# Editing a nanobody against an Acidobacteriota methyltransferase

The surface this nanobody covered, on a methyltransferase from an Acidobacteriota bacterium, combined an acidic helix, a short strand bearing a tryptophan, and loops of mixed charged and nonpolar residues. All structures and effects on binding here were computed predictions, not measurements.

Target sequence: MNEKNGFTTPIRDLKIEAVLSRLHAAADAQEEEAELAARPSNLKNTQWGPDFLKDKMIPIHREQGAFLYLLARSIRAKTIIEFGTSHGLSTIYLAAAIRDNGTGGQVIGTEFVAEKMAHAQRNLEQSGLARFARIREGDARQTLRDLPDGIDMCLMDGFPPYSLEVFRLIAPRLRKGAIVVVDGTETLREPQADFLAYLTDPANGFRYTELSIGDGTGLAVKDA

Starting nanobody: QVKLQESGGGLVQPGGSLRLSCASSVPVTRLRYAGWYRQAPGKQRELVAGIRNRRRTRYADSVKGRFTISRDDAKNTVFLQMNSLTTEDTAVYYCNAIKIGVSSMTRYWGQGTQVTVSS

A model of the two together, with the target as the first chain:
């Protein structure tokens, strides 16, 4: 049995793991459809545009989810910002860490697409984690203008061309030692190159590295 | 624009081996998926093998256990090792890859390389 329906995580919670297993499997199935599609011989390239992609899940990988959970646990995170909630897959990993930390905190997520936000809310409810996350609907460049101070961690996994602009709203509210995680540093490097340059520039007060996990994972700590 | 260039095809006897290479004009780390399709004369193009990122591989049932797909980021190349070849493996083999953009996903194809398995 090569399909791992006996999905386990560091969370070790059957209710949460059932929801995560379903979401990961659905994302895999969606991507397998594109991978398996044959094309007529007279076409060299195929492009799937925004209409095809509008309802698709391109989430973090299973290892990235476990990594996020353990990072948030290790710093006993209370407040976590998530740019790009989508269907709530990464949100569940982060919210589980908040629950298990017992800090009384929450994940503040963002999602532009109302239908995706509704799915994320349902998934959080099914995992028993709804009270540990709050998703702000709309453009993160507007919805993240009102943030608490002392943010412990943020996940940058939204629309890459907006990453730097959104991060500039979050960065002043990060505590010293806060963790920044960036998804897609390999597969989506160019669209967020300005943001990656910002994190790499020592004048901006971050210590940054990249890990070969999933689609490429950036990891930064706010030094100053 | 991603360009894919296959090499390593040729004529081989049954039971022999070949290694196909697919060089990419962009770093393979930019490619979420890479794979090999083949098309025999008079048949439709069919999947042979695929690899997502570095980890998830897939094989057609007819090649499972005989073929191995791999990705070498340092060499910027996707490989297909083909062992225990039979005449049924005679086809043009096409490299393909999927690159994800901000609002799009694009599949690219190579030009193909001929593999002929014959006595």

Numbering is sequential along each chain, with no antibody scheme. Each round edited the current lead, the best design up to that point.

## Round 1: Arg54Thr/Arg56Lys/Arg107Gln

Under Arg54Thr/Arg56Lys/Arg107Gln, predicted affinity fell sharply. In CDR2, Arg54 and Arg56 had formed salt bridges with target Glu186 and Asp28, and both bridges vanished. In CDR3, Gln107 lost the arginine's hydrogen bonds to the target backbone at Ala34, Glu35 and Ala37. Any of these losses could have mattered, and the starting design remained the lead.

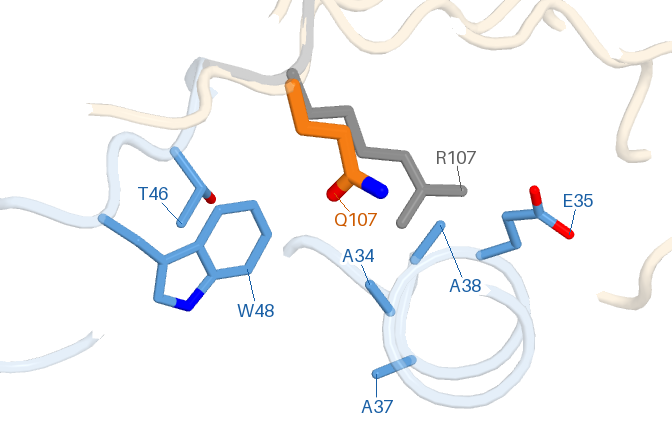
Arg107Gln near target Ala34, Glu35 and Ala37, with the old side chain gray, the new one orange and target residues blue. Each close-up shows one of several predicted models, with close polar atoms joined by dashes; only those that persist from model to model count as bonds in the text.

## Round 2: Arg32Tyr/Arg58Ser/Ser103Asp

The Arg32Tyr/Arg58Ser/Ser103Asp variant gained predicted affinity and became the current lead. In CDR1, Tyr32 gave up salt bridges to target Glu31 and Asp215. Ser58 replaced bridges to target Glu32 and Glu35 with a hydrogen bond to Glu35, while Asp103 made a backbone hydrogen bond with target Trp48.

The binder also shifted, bringing framework Tyr37 and Arg45 against target Pro40. The new fit may have outweighed the lost charge pairs, though no single edit could be credited.

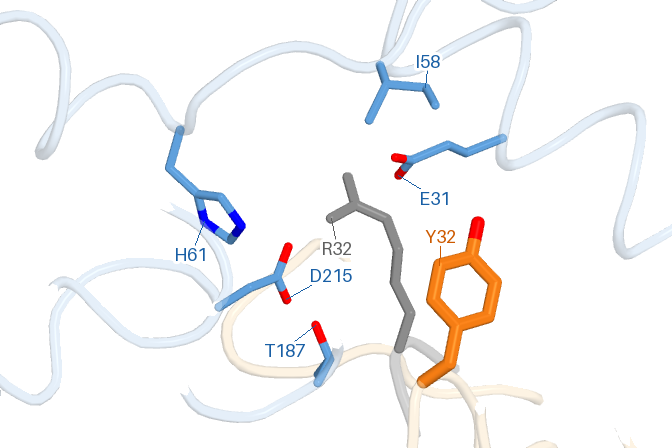
Arg32Tyr near target Glu31, Thr187 and Asp215.

## Round 3: Tyr32Lys/Arg54Asn/Tyr59Ala

When introduced into the lead, Tyr32Lys/Arg54Asn/Tyr59Ala impaired predicted binding. Lys32 gained a salt bridge to target Asp215, and position 59 made no stable contact before or after. Arg54 had engaged target Glu186, Ser212 and the Gly214 backbone, whereas the shorter, neutral Asn54 only hydrogen-bonded to target His61. Losing that reach and charge was a plausible cost.

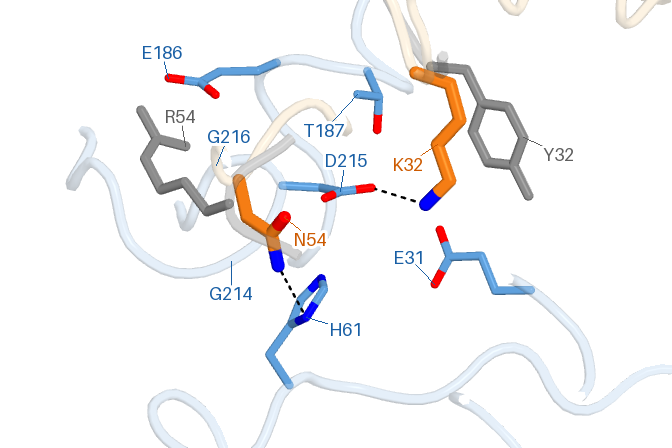
Arg54Asn and Tyr32Lys near target His61, Glu186, Gly214 and Asp215.

## Round 4: Lys99Phe/Ile100Trp/Thr106His

With Lys99Phe/Ile100Trp/Thr106His, modelled affinity dropped steeply. Trp100 reached further across a hydrophobic patch than isoleucine had, adding target Leu53 and Phe159 among others, and His106 settled against target Gln47. However, Phe99 lost the lysine's salt bridge to target Glu190, and binder Arg30 left target Glu186 and Arg189. The extra packing apparently could not compensate.

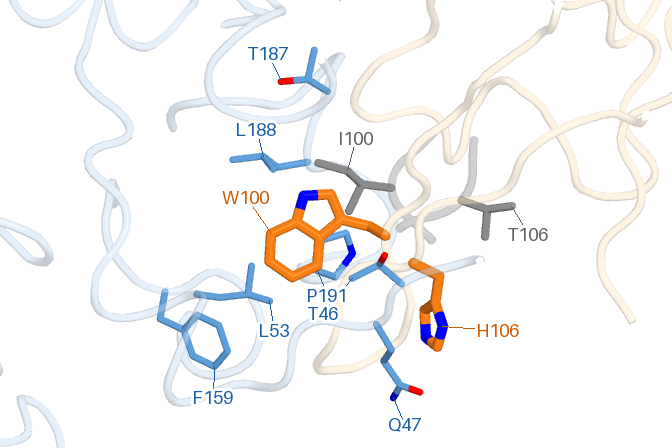
Ile100Trp and Thr106His near target Gln47, Leu53, Phe159 and Pro191.

## Round 5: Arg30Asn/Arg55Ser/Arg56Tyr

The Arg30Asn/Arg55Ser/Arg56Tyr variant was predicted to lose affinity. Asn30 only grazed target Glu186 and Arg189, where arginine had packed. Arg55 had bridged to target Glu31 and Asp215 and hydrogen-bonded to Pro59 and His61, but serine held none of these. Tyr56 dropped the bridge to target Asp28. The loss could not be assigned to any one arginine.

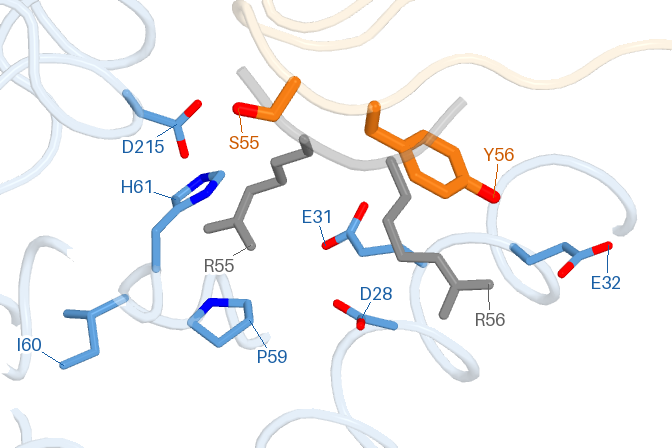
Arg55Ser and Arg56Tyr near target Asp28, Glu31, His61 and Asp215.

## Round 6: Thr29Lys/Arg55Tyr/Val102Asn

Introducing Thr29Lys/Arg55Tyr/Val102Asn had no clear effect on predicted binding, so the lead stayed. Lys29 lay against target Glu186 as threonine had, and Asn102 loosened contact with target Glu190. Tyr55 gave up the arginine's salt bridges but packed against target His61 and hydrogen-bonded to Glu63, suggesting that a ring could stand in for the charge.

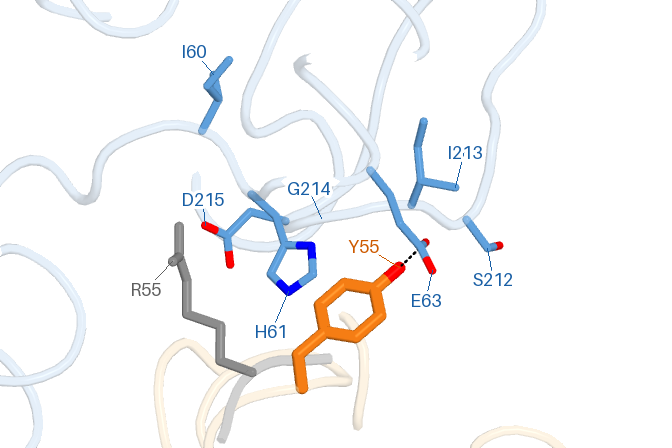
Arg55Tyr near target His61, Glu63 and Gly214.

## Round 7: Arg55Phe/Tyr59Phe/Gly101Trp

Under Arg55Phe/Tyr59Phe/Gly101Trp, computed affinity hardly moved. Phe59 and Trp101 merely brushed the target. Phe55 lacked the arginine's polar bonds yet still rested on target His61. Since tyrosine did so too and serine did not, this packing may have mattered more than charge.

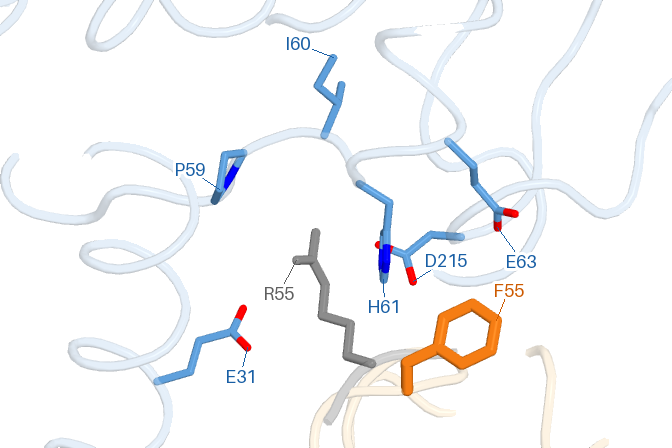
Arg55Phe near target Glu31, His61 and Asp215.

## Round 8: Tyr33Phe/Ser58Arg/Ser104Gly

The Tyr33Phe/Ser58Arg/Ser104Gly variant roughly kept its predicted affinity and was not carried forward. Phe33 preserved the packing on target Glu35, and position 104 stayed marginal. Arg58 restored salt bridges to target Glu32 and Glu35, but the binder shifted and its framework left target Pro40. These changes may have cancelled out.

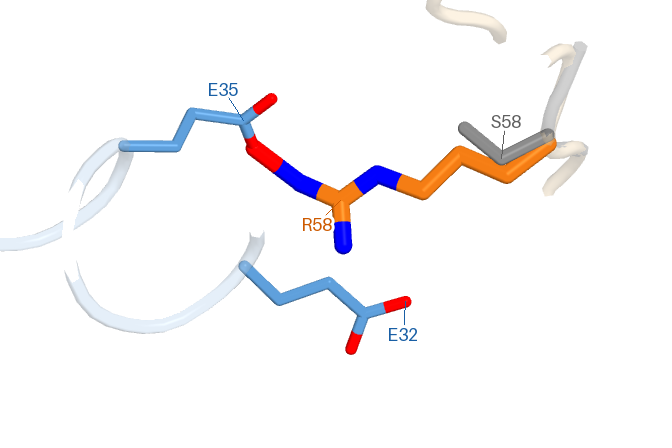
Ser58Arg near target Glu32 and Glu35, with the old binder laid onto the new pose.

## Round 9: Arg30Tyr/Tyr32Lys/Ser58Arg

When added to the lead, Arg30Tyr/Tyr32Lys/Ser58Arg weakened predicted binding. The local contacts did not explain this. Tyr30 exchanged a like-charge approach to target Arg189 for a hydrogen bond, Lys32 bridged to target Glu31 and Asp215, and Arg58 bridged to target Glu32. A possible cost lay elsewhere, as the framework again lost target Pro40.

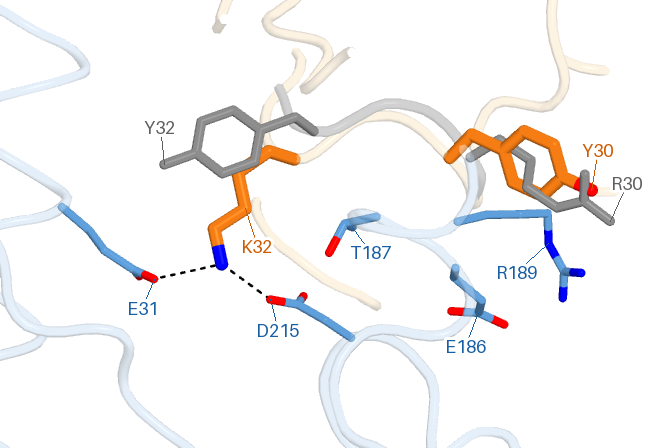
Arg30Tyr and Tyr32Lys near target Glu31, Arg189 and Asp215.

## Round 10: Tyr32Gln/Tyr33Trp/Asp103Glu

With Tyr32Gln/Tyr33Trp/Asp103Glu, predicted affinity held about level. Gln32 skimmed target Thr187 as tyrosine had, and Trp33 still lay on target Glu35. Glu103 lost the backbone hydrogen bond to target Trp48, which therefore seemed dispensable. The lead was unchanged.

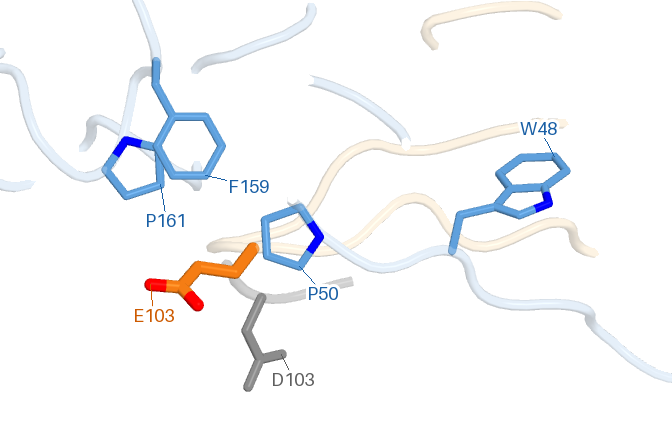
Asp103Glu near target Trp48 and Pro50.

## Round 11: Arg55Lys/Tyr59Val/Met105Leu

The Arg55Lys/Tyr59Val/Met105Leu variant lost modelled affinity. Leu105 kept the methionine's packing on target Trp48 and Phe52, and Val59 stayed off the interface. Lys55 preserved the positive charge but formed only a salt bridge to target Glu63. Like serine, it missed target His61, perhaps because it lacked the flat group shared by arginine and the aromatics.

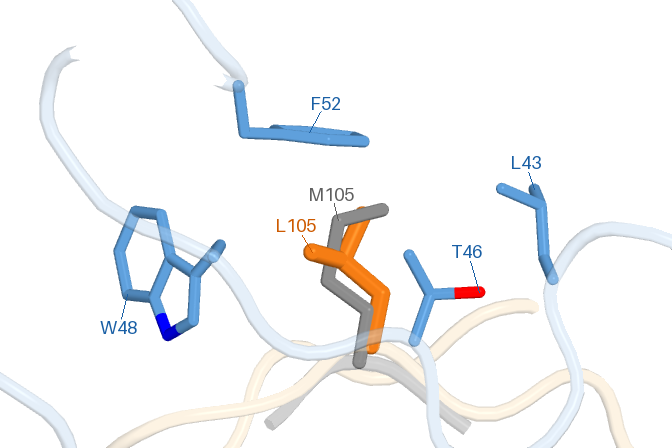
Met105Leu near target Thr46, Trp48 and Phe52.

## Round 12: Arg30His/Ser58Phe/Ile98Lys

Introducing Arg30His/Ser58Phe/Ile98Lys severely impaired predicted binding. The variant could not be placed reliably on the target, so its contacts were unknown. In the lead, Arg30 had packed on target Glu186 and Arg189, Ser58 had hydrogen-bonded to target Glu35, and Ile98 had no lasting target contact. The cause remained unresolved.

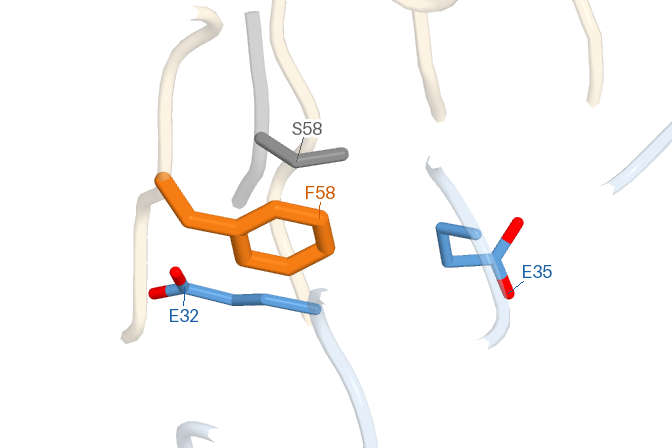
Ser58Phe near target Glu32 and Glu35.

## Round 13: Thr29Ser/Ser104Lys/Thr106Ala

Under Thr29Ser/Ser104Lys/Thr106Ala, computed affinity moved downward. Ser29, a methyl group smaller, loosened its packing on target Glu186. Positions 104 and 106 only skirted the target's strand region, before and after. Binder Arg54 also lost target Ser212 and Gly214, so the cost may have been indirect.

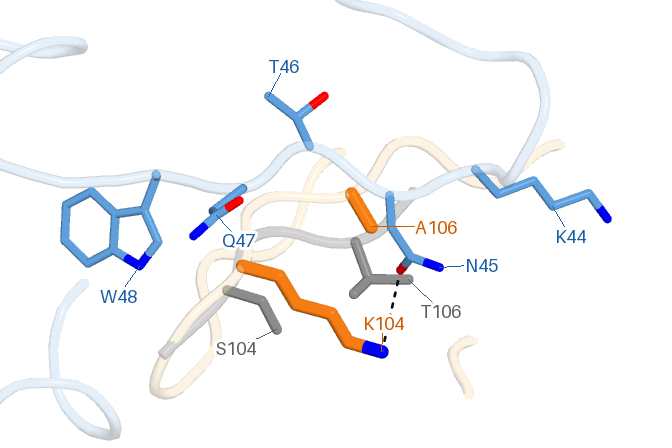
Ser104Lys and Thr106Ala near target Asn45, Thr46 and Trp48.

## Round 14: Tyr33Leu/Arg56Pro/Ser104Gly

The Tyr33Leu/Arg56Pro/Ser104Gly variant gained predicted affinity and became the current lead. The contacts gave no clear reason: Leu33 kept the packing on target Glu35, Pro56 gave up the bridge to target Asp28, and Gly104 lightly touched target Trp48 and Leu53. Proline restricts a backbone and glycine frees it, so loop shape may have contributed, although Ser104Gly had also appeared in round 8 without a net gain.

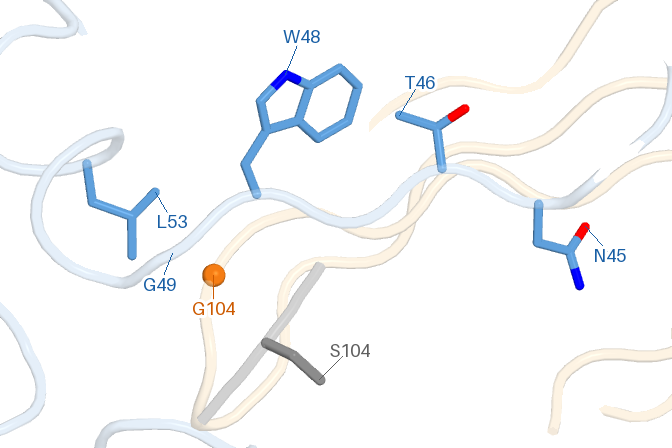
Ser104Gly near target Trp48 and Leu53.

## Round 15: Thr29His/Arg52Asn/Arg54Asn

When introduced into the new lead, Thr29His/Arg52Asn/Arg54Asn greatly weakened predicted binding, and no trustworthy pose emerged. Thr29 had been peripheral, but Arg52 had packed on target Glu31 and Arg54 had linked target Glu186, Ser212 and Gly214. Removing two long, positive side chains from this acidic surface was a plausible cause.

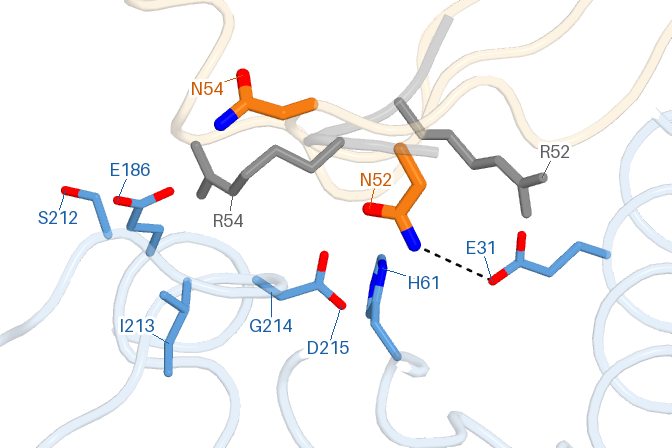
Arg54Asn and Arg52Asn near target Glu31, Glu186 and Gly214.

## What the predictions favored

The best design was the round 14 lead, carrying Arg32Tyr/Tyr33Leu/Arg56Pro/Arg58Ser/Ser103Asp/Ser104Gly. It had a confidently modelled interface and was predicted to bind better than the start.

Final sequence: QVKLQESGGGLVQPGGSLRLSCASSVPVTRLYLAGWYRQAPGKQRELVAGIRNRRPTSYADSVKGRFTISRDDAKNTVFLQMNSLTTEDTAVYYCNAIKIGVDGMTRYWGQGTQVTVSS

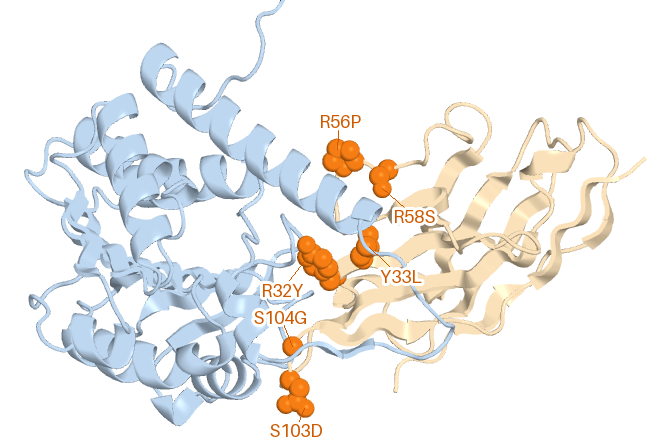
The final complex, with the target pale blue, the binder pale orange and side chains that differ from the start as orange spheres.

Because edits came in groups, preferences at single positions were inferences. The predictions favored binder Arg54 at target Glu186, and Arg30 against target Glu186 and Arg189: every variant replacing either fared worse. Binder position 55 suited arginine or an aromatic ring against target His61, rather than serine or lysine. Binder Arg52 at target Glu31 and Lys99 at target Glu190 completed the charged contacts.

Nonpolar contacts came from binder Ile100 on target Leu188 and Pro191, Met105 on target Trp48, Phe52 and Leu53, and the framework on target Pro40. Beside target Glu35, the best design placed a nonpolar Leu33 and a small, hydrogen-bonding Ser58.

The predictions argued against adding charge or bulk simply to make more contacts. Both variants with Lys32 fared worse despite new salt bridges, as did the one with Trp100 despite wider packing. Even on this acidic surface, the favored design had shed arginines at 32, 56 and 58 while keeping those at 30, 52, 54 and 55.